The binder covered a patch on phenylpropionate dioxygenase from Pseudomonadota made up of a short strand, the helical stretch that follows it, and nearby loops, including one close to the C-terminus. The surface mixed exposed backbone and nonpolar side chains with several basic residues. The starting design, a 64-residue minibinder, lay against it with its second and third helices. All structures and effects on binding described here came from computation, not from measurement.

Target sequence: MTTRPTNDAIAQFIYNEAALVDAGRYDEWLDLFADEAIYWLPLSAKQSDYRGEQSIACEDKMLLNVRIKRLKGPRAYSNQPPARCLHVLQAPAIEEADTKLNRFITRAPFFYVESRGDAQFFLAGRVLHRLRVENGVLRIVEKRVDLINADAALPPIFLFP

Starting design: MSREEREAFRRMFEELKAEFGDEVSDEEIRRALERYMGQARNLYGADFELLLDYFREVIREKRR

Predicted complex (target, then binder):
């Protein structure tokens, strides 16, 4: 029988996902994602399928890696302010647990701040993680971010809410 | 698509064609722009150089 992660281990995984982004450790962050994973910011909390619908962003691992490569670009020839962010999450609730398949769905309210130079903006919403265990390790199959103002004129979002 | 968006699309296509035209077809460039431009603008705004750099890397990764 495959060992089920504890609820505390699942919560720490969710906190670690946000912490890696906040620390700028983007390669480690991307490694949390399964090969077929999707990072999805829908335009509406009522959307149920990322395929065939408009989104703020809908990115597979290849597209996430494209953005990460750009964040790691050379700084030696320019004095450009880096983008920085901070996530503040409530404790995630485990909304579904399939212990036979070791798959889980969590949801947490969050605040997010992103700054670059003198500009700063805040986002609020709920984040859903669809998780599975691969070879004893949790992996993200889907990270879905429902922003409370997803249908508004949002500022550019350089990093990963 | 607005006039400003059409012009940005045209400029982006010309820059990518100038850089990758010997390696990828016009249709491949156009398809990438059509598929990802809306999302890229949500992430990077209307900053042409950021968008161009994004699409440069998208094209490079798709060729792997």
């Amino acid at each position: 029988m495959t060992t089920r992660p504890t609820n505390d281990a699942i919560a720490q995984f969710i906190y670690n996902e946000a912490a890696l982004v906040d620390a700028g450790r983007y390669d480690e962050w991307l490694d949390l994602f399964a090969d077929e994973a999707i990072y999805w910011l829908p335009l509406s909390a009522k959307q149920s399928d990322y395929r065939g619908e408009q989104s703020i962003a809908c990115e597979d691992k290849m597209l996430l890696n494209v953005r990460i490569k750009r964040l790691k670009g050379p700084r030696a020839y320019s004095n450009q302010p880096p983008a920085r962010c901070l996530h503040v999450l409530q404790a995630p609730a485990i909304e579904e647990a399939d212990t036979k398949l070791n798959r889980f769905i969590t949801r947490a309210p969050f605040f997010y701040v992103e700054s670059r130079g003198d500009a700063q903006f805040f986002l609020a919403g709920r984040v859903l993680h669809r998780l599975r265990v691969e070879n004893g390790v949790l992996r993200i199959v889907e990270k879905r971010v429902d922003l409370i103002n997803a249908d508004a004129a949002l500022p550019p979002i350089f990093l990963f809410p | 698509m607005s006039r400003e968006e059409r012009e940005a699309f045209r400029r982006m296509f010309e820059e990518l064609k100038a850089e990758f035209g010997d390696e990828v077809s016009d249709e491949e460039i156009r398809r990438a722009l059509e598929r990802y431009m809306g999302q890229a603008r949500n992430l990077y705004g209307a900053d042409f150089e950021l968008l161009l750099d994004y699409f440069r890397e998208v094209i490079r990764e798709k060729r792997r």

Each step placed one or more mutations on the best design so far, called the incumbent, and was judged against it. Mutations always refer to the binder.

Step 1, Y36I, was predicted to weaken binding greatly. Y36, in helix 2, had rested against target L63, and with isoleucine there the model could not place the binder reliably. Isoleucine is nonpolar but shorter and branched near the backbone, so it may have lacked the reach and broad face of the ring. The starting design stayed the incumbent.

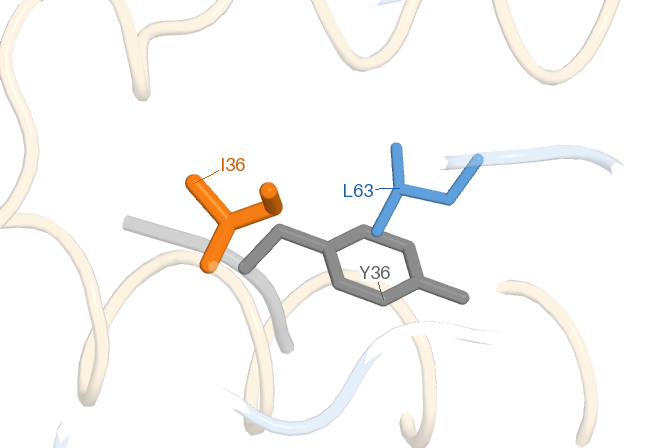
Y36I beside target L63, with the old side chain in gray, the new one in orange and target residues in blue. The close-ups each come from a single predicted structure, whose polar contacts are dashed; some don't hold up in repeat predictions, and the text doesn't count them.

In step 2, Q39R also brought a large predicted weakening of binding and was dropped. Q39, one turn further along helix 2, had touched target A57 and hydrogen-bonded to the backbone of target C58. The variant had no dependable binding mode. A long, positively charged side chain may have been hard to accommodate so close to the strand.

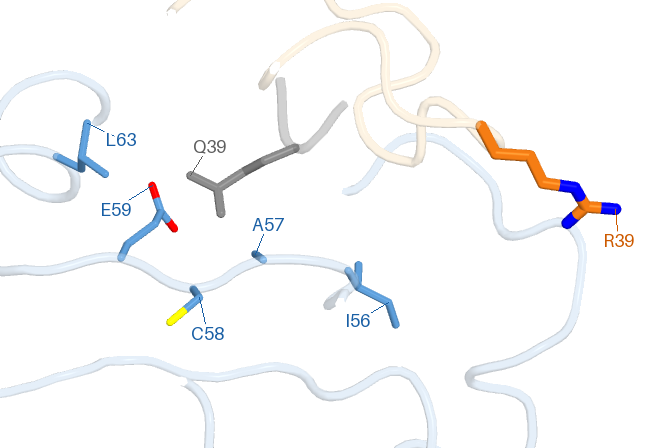
Q39R laid onto the earlier design's pose, near target I56, A57, C58, E59 and L63.

Y54F, in step 3, was predicted to weaken binding and was not kept. Y54, in helix 3, had leaned on target V66, while the phenylalanine reached target L63 and R70 as well. Elsewhere, binder N42 gained a hydrogen bond to the backbone of target S55 but lost its backbone-to-backbone bond with target I157. Removing the hydroxyl may have shifted how the binder sat, and the wider nonpolar contact did not appear to compensate.

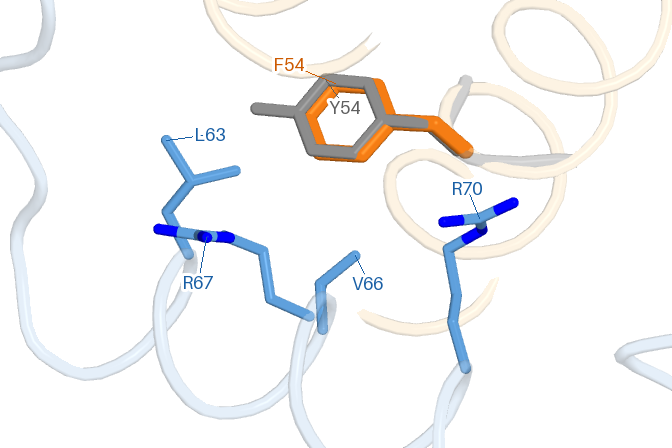
Y54F with target L63, V66, R67 and R70.

Step 4 combined N42R/L43M, and predicted binding weakened sharply. In the incumbent, N42 lay against target I56 and hydrogen-bonded to its backbone, L43 lay against target R67, and both made backbone hydrogen bonds with target I157. No trustworthy complex emerged for the variant, which was discarded. Arginine may have been too large to replace a compact amide here, though the two mutations could not be judged separately.

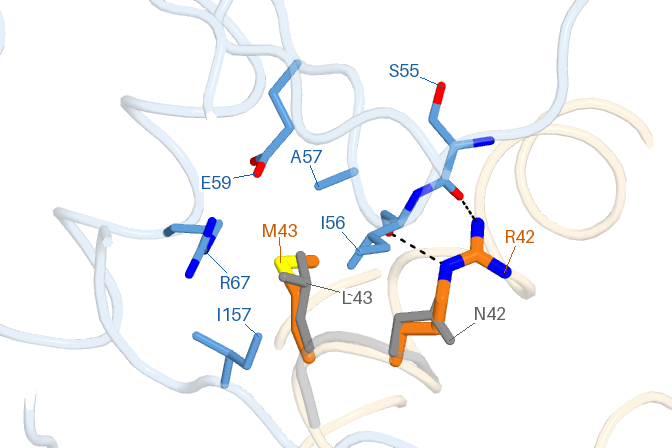
N42R/L43M among target S55, I56, A57, E59, R67 and I157.

With Y44K in step 5, binding was again predicted to weaken greatly, and the incumbent stood. Y44, in helix 2, had hydrogen-bonded to target R70 and packed against both R70 and F158. With lysine, the binder's placement became uncertain. An aromatic ring suits the flat face of an arginine, whereas lysine removed that ring and probably brought a repelling charge close to R70.

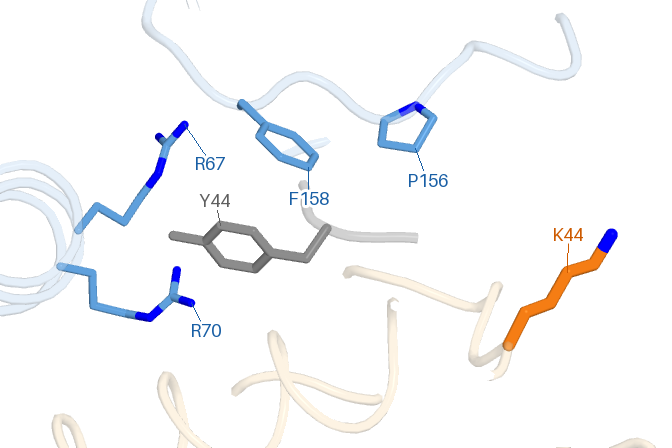
Y44K laid onto the earlier design's pose, near target R67, R70, P156 and F158.

Step 6, N42L/D53E, was rejected after a large predicted weakening of binding. Leucine is about the size of asparagine, but its side chain cannot hydrogen-bond to the backbone around target I56. Glutamate kept the charge of D53, which had touched target R70 from helix 3, while adding length. The model settled on no reliable arrangement. Both variants that replaced N42 had fared badly, suggesting that its amide mattered, although each carried a second mutation.

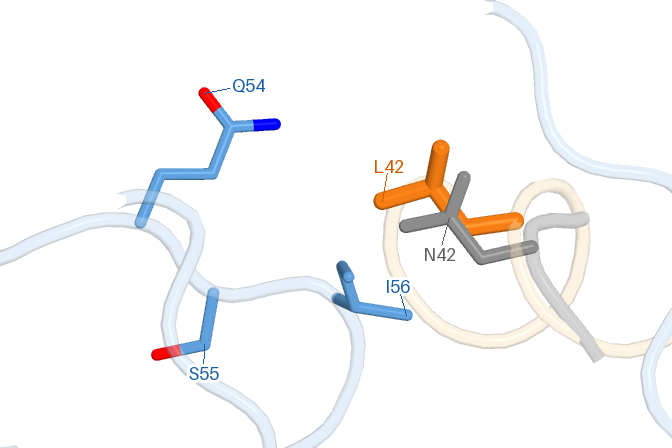
N42L beside target Q54, S55 and I56.

In step 7, A32I/L43N was predicted to strengthen binding and became the incumbent. Position 32, in helix 2, made no lasting contact with the target as either alanine or isoleucine. N43 kept the contact with target R67 and hydrogen-bonded to the backbone of target I157, where L43 had made a backbone-to-backbone bond. Binder K62 also came to rest on target M62. The polar amide may have suited the exposed backbone, or I32 may have helped the binder's own packing, but neither mutation was tested alone.

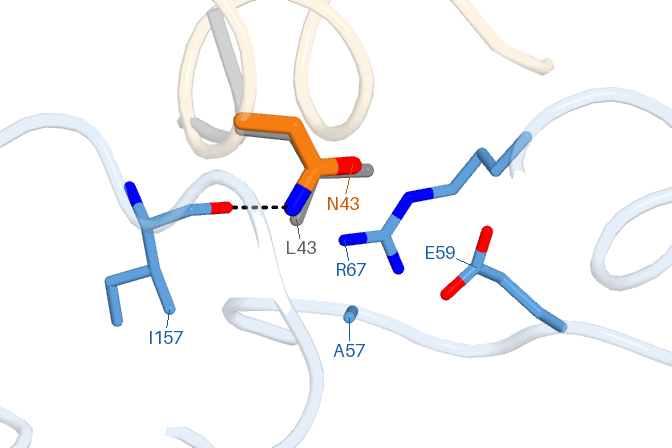
L43N with target A57, E59, R67 and I157.

E57R/R64M, in step 8, was predicted to weaken binding severely and was set aside. Binder E57, in helix 3, had touched target V66 and K69 and formed a salt bridge with K69. Binder R64, at the C-terminus, had placed a positive charge near that same lysine. The variant could not be positioned with confidence. Reversing the charge at position 57 plausibly cost more than any relief from removing R64.

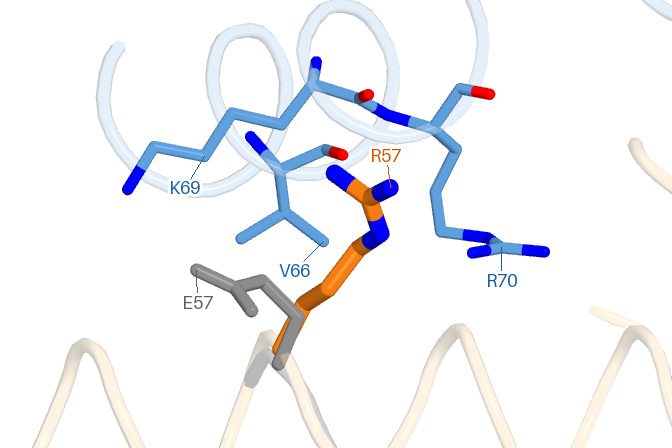
E57R laid onto the earlier design's pose, near target V66, K69 and R70.

Step 9, R41M, left predicted binding essentially unchanged. Although position 41 lay in helix 2 next to interface residues, neither arginine nor methionine engaged the target consistently, which probably explained why the lost charge mattered so little. The incumbent was retained.

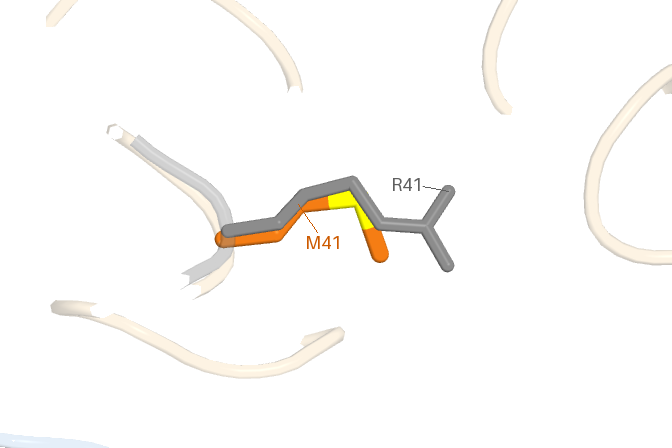
R41M, with no target residue close enough to be drawn.

Y36W, in step 10, made no appreciable difference to predicted binding and was not adopted. Tryptophan rested on target L63 just as tyrosine had. Set beside the isoleucine of step 1, this suggested that the position needed a large aromatic side chain, with either ring system sufficient.

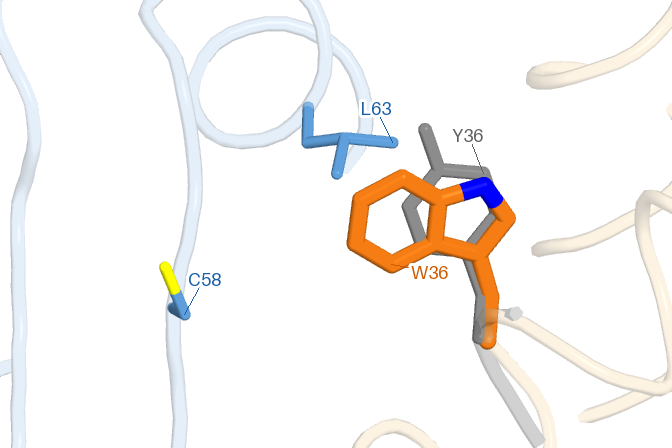
Y36W beside target C58 and L63.

Step 11, N43F, was predicted to strengthen binding and gave a new incumbent, with I32 carried along. The asparagine's hydrogen bond to target I157 disappeared, but the phenylalanine kept the contact with target R67 and extended to target A57 and E59. Binder D53 no longer packed against target R70. As a single mutation, this gain could be assigned to position 43. The ring probably filled the space between strand and helix, covering the nonpolar parts of those side chains well enough to outweigh the lost bond.

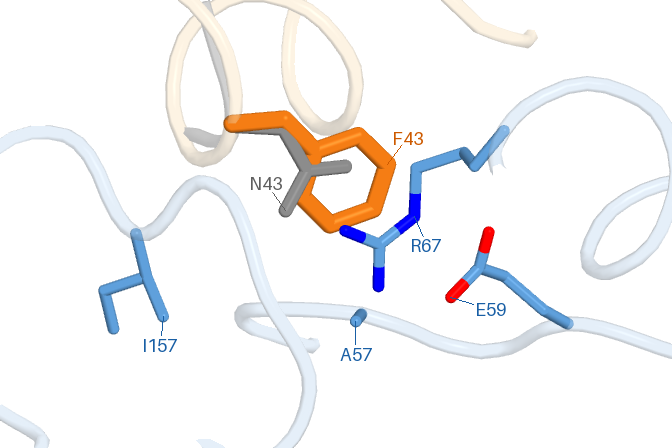
N43F with target A57, E59, R67 and I157.

For A8L in step 12, predicted binding stayed about level. Position 8 lay in helix 1, and neither side chain made sustained contact with the target. The added nonpolar bulk had no partner across the interface, and the mutation was not carried forward.

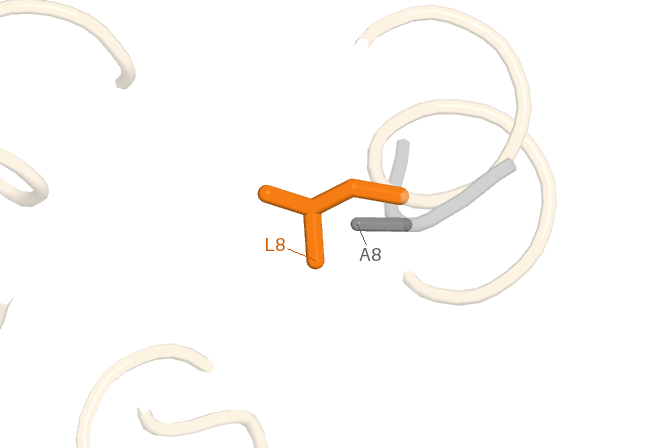
A8L, with no target residue close enough to be drawn.

Step 13, Y44W/E57W, was predicted to weaken binding, so the incumbent held. Y44 had by then been packing on target R70 alone, and W44 added target R67 and F158. W57 kept the contacts with target V66 and K69 and reached R70, against which binder D53 also packed again. The salt bridge from binder E57 to K69, however, was gone. That loss may have outweighed the extra packing, in keeping with step 8, though a cost from W44 could not be excluded.

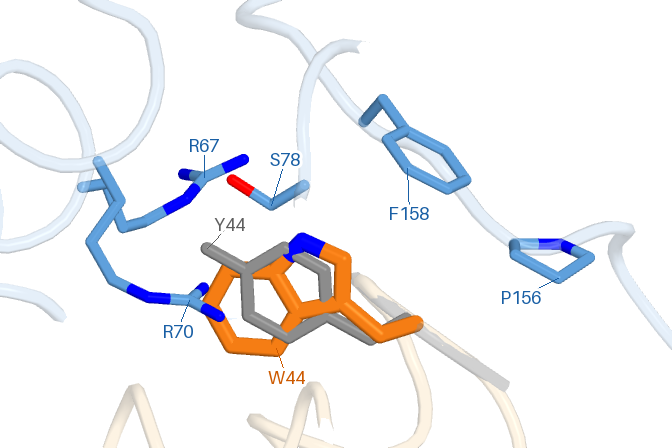
Y44W with target R67, R70, S78, P156 and F158.

A large predicted weakening of binding followed Y54Q in step 14, and the variant was dropped. In the incumbent, Y54 lay across target V66 and R67, while glutamine gave no convincing bound arrangement. A flexible polar side chain probably could not replace the ring on this helical face. Together with step 3, this suggested that both the ring and the hydroxyl of tyrosine were useful.

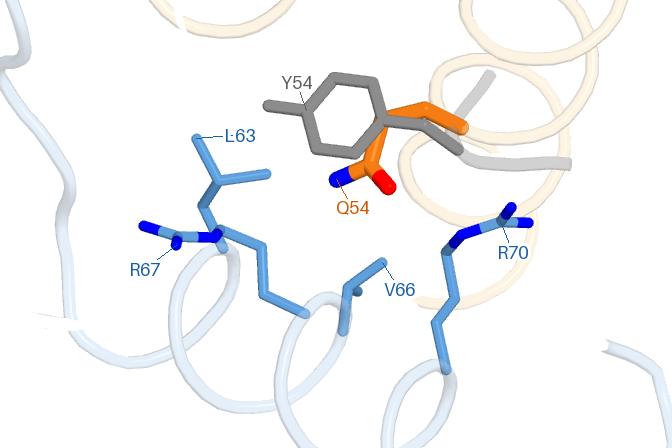
Y54Q near target L63, V66, R67 and R70.

In step 15, Q39M/R41M had little effect on predicted binding and did not displace the incumbent. M39 gave up the hydrogen bond to the backbone of target C58 but lay along target A57, C58 and E59. M41 again stayed clear of the target. Packing apparently could stand in for that bond, so the result with arginine in step 2 more likely reflected its charge or size.

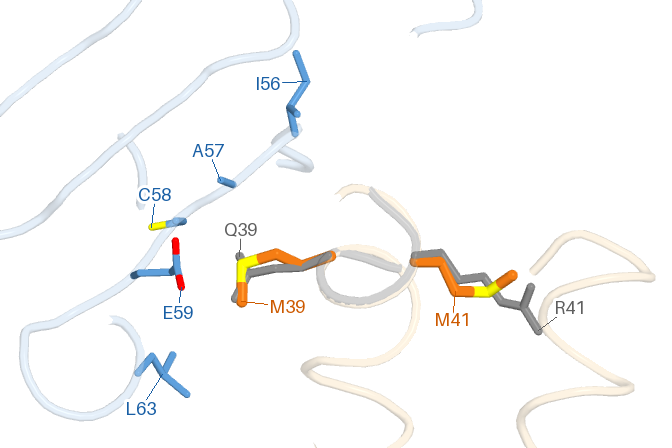
Q39M/R41M with target I56, A57, C58, E59 and L63.

Step 16, L50E/Y54L, was predicted to weaken binding greatly and was not kept. L50, in helix 3, had nestled against target R70, Q80 and F158, whereas glutamate only grazed R70. L54 added target L63 and R70 to the tyrosine's contacts with V66 and R67. Binder R35 gained a salt bridge with target D60, which binder Y36 also touched and hydrogen-bonded. Meanwhile, binder N42 lost its backbone bond with target I157, and binder E57 lost its packing and salt bridge with target K69. The binder seemed to have shifted away from useful contacts, though the cost could not be divided between the mutations.

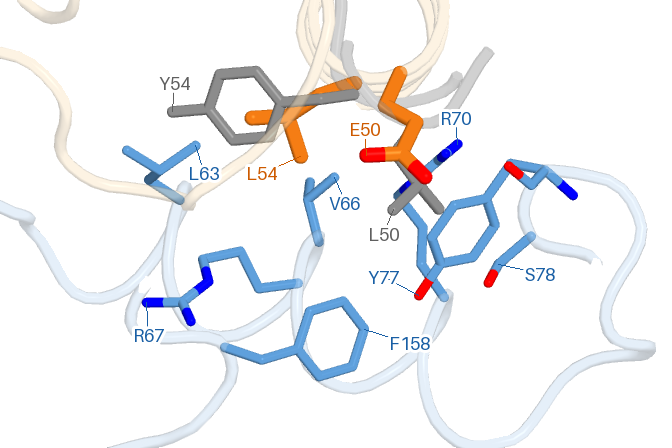
L50E/Y54L with target L63, V66, R67, R70, Y77, S78 and F158.

The best design overall was the incumbent from step 11, which differed from the start by A32I/L43F. It was predicted to bind far more strongly than the starting design, and its interface was modelled with confidence.

Final design: MSREEREAFRRMFEELKAEFGDEVSDEEIRRILERYMGQARNFYGADFELLLDYFREVIREKRR

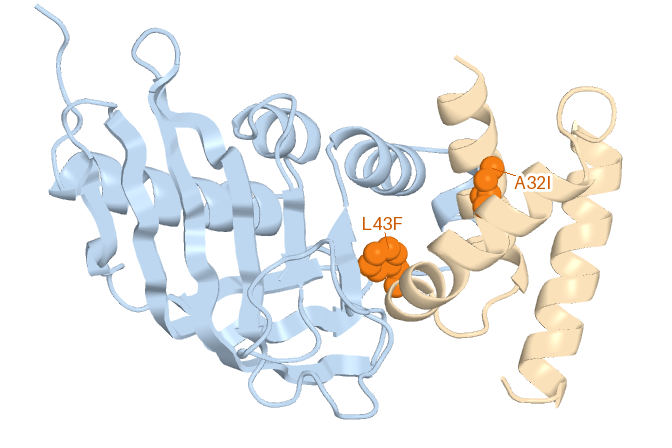
The whole final complex, with the target in pale blue, the binder in pale orange and the side chains that differ from the start as orange spheres.

Along binder helix 2, the predictions favored a large aromatic at 36 against target L63, glutamine or methionine at 39 along the strand, and phenylalanine at 43 across target A57, E59 and R67. They also favored keeping tyrosine at 44 against target R70 and, on evidence from paired mutations only, asparagine at 42 beside target I56 and I157.

Along helix 3, they favored tyrosine at 54 on target V66 and R67 and, again from paired mutations, leucine at 50 near target F158 and an acid at 57 facing target K69. Binder D53 and E61 supplied further salt bridges in the final model, to target R70 and R75 and to K69, respectively. Changes at 8 and 41, away from the contacts, offered nothing. The predictions argued against positive charge at 39, 44 or 57, against removing the rings at 36 or 54, and against trading the bonds to target I157 from N42 and to K69 from E57 for broader packing.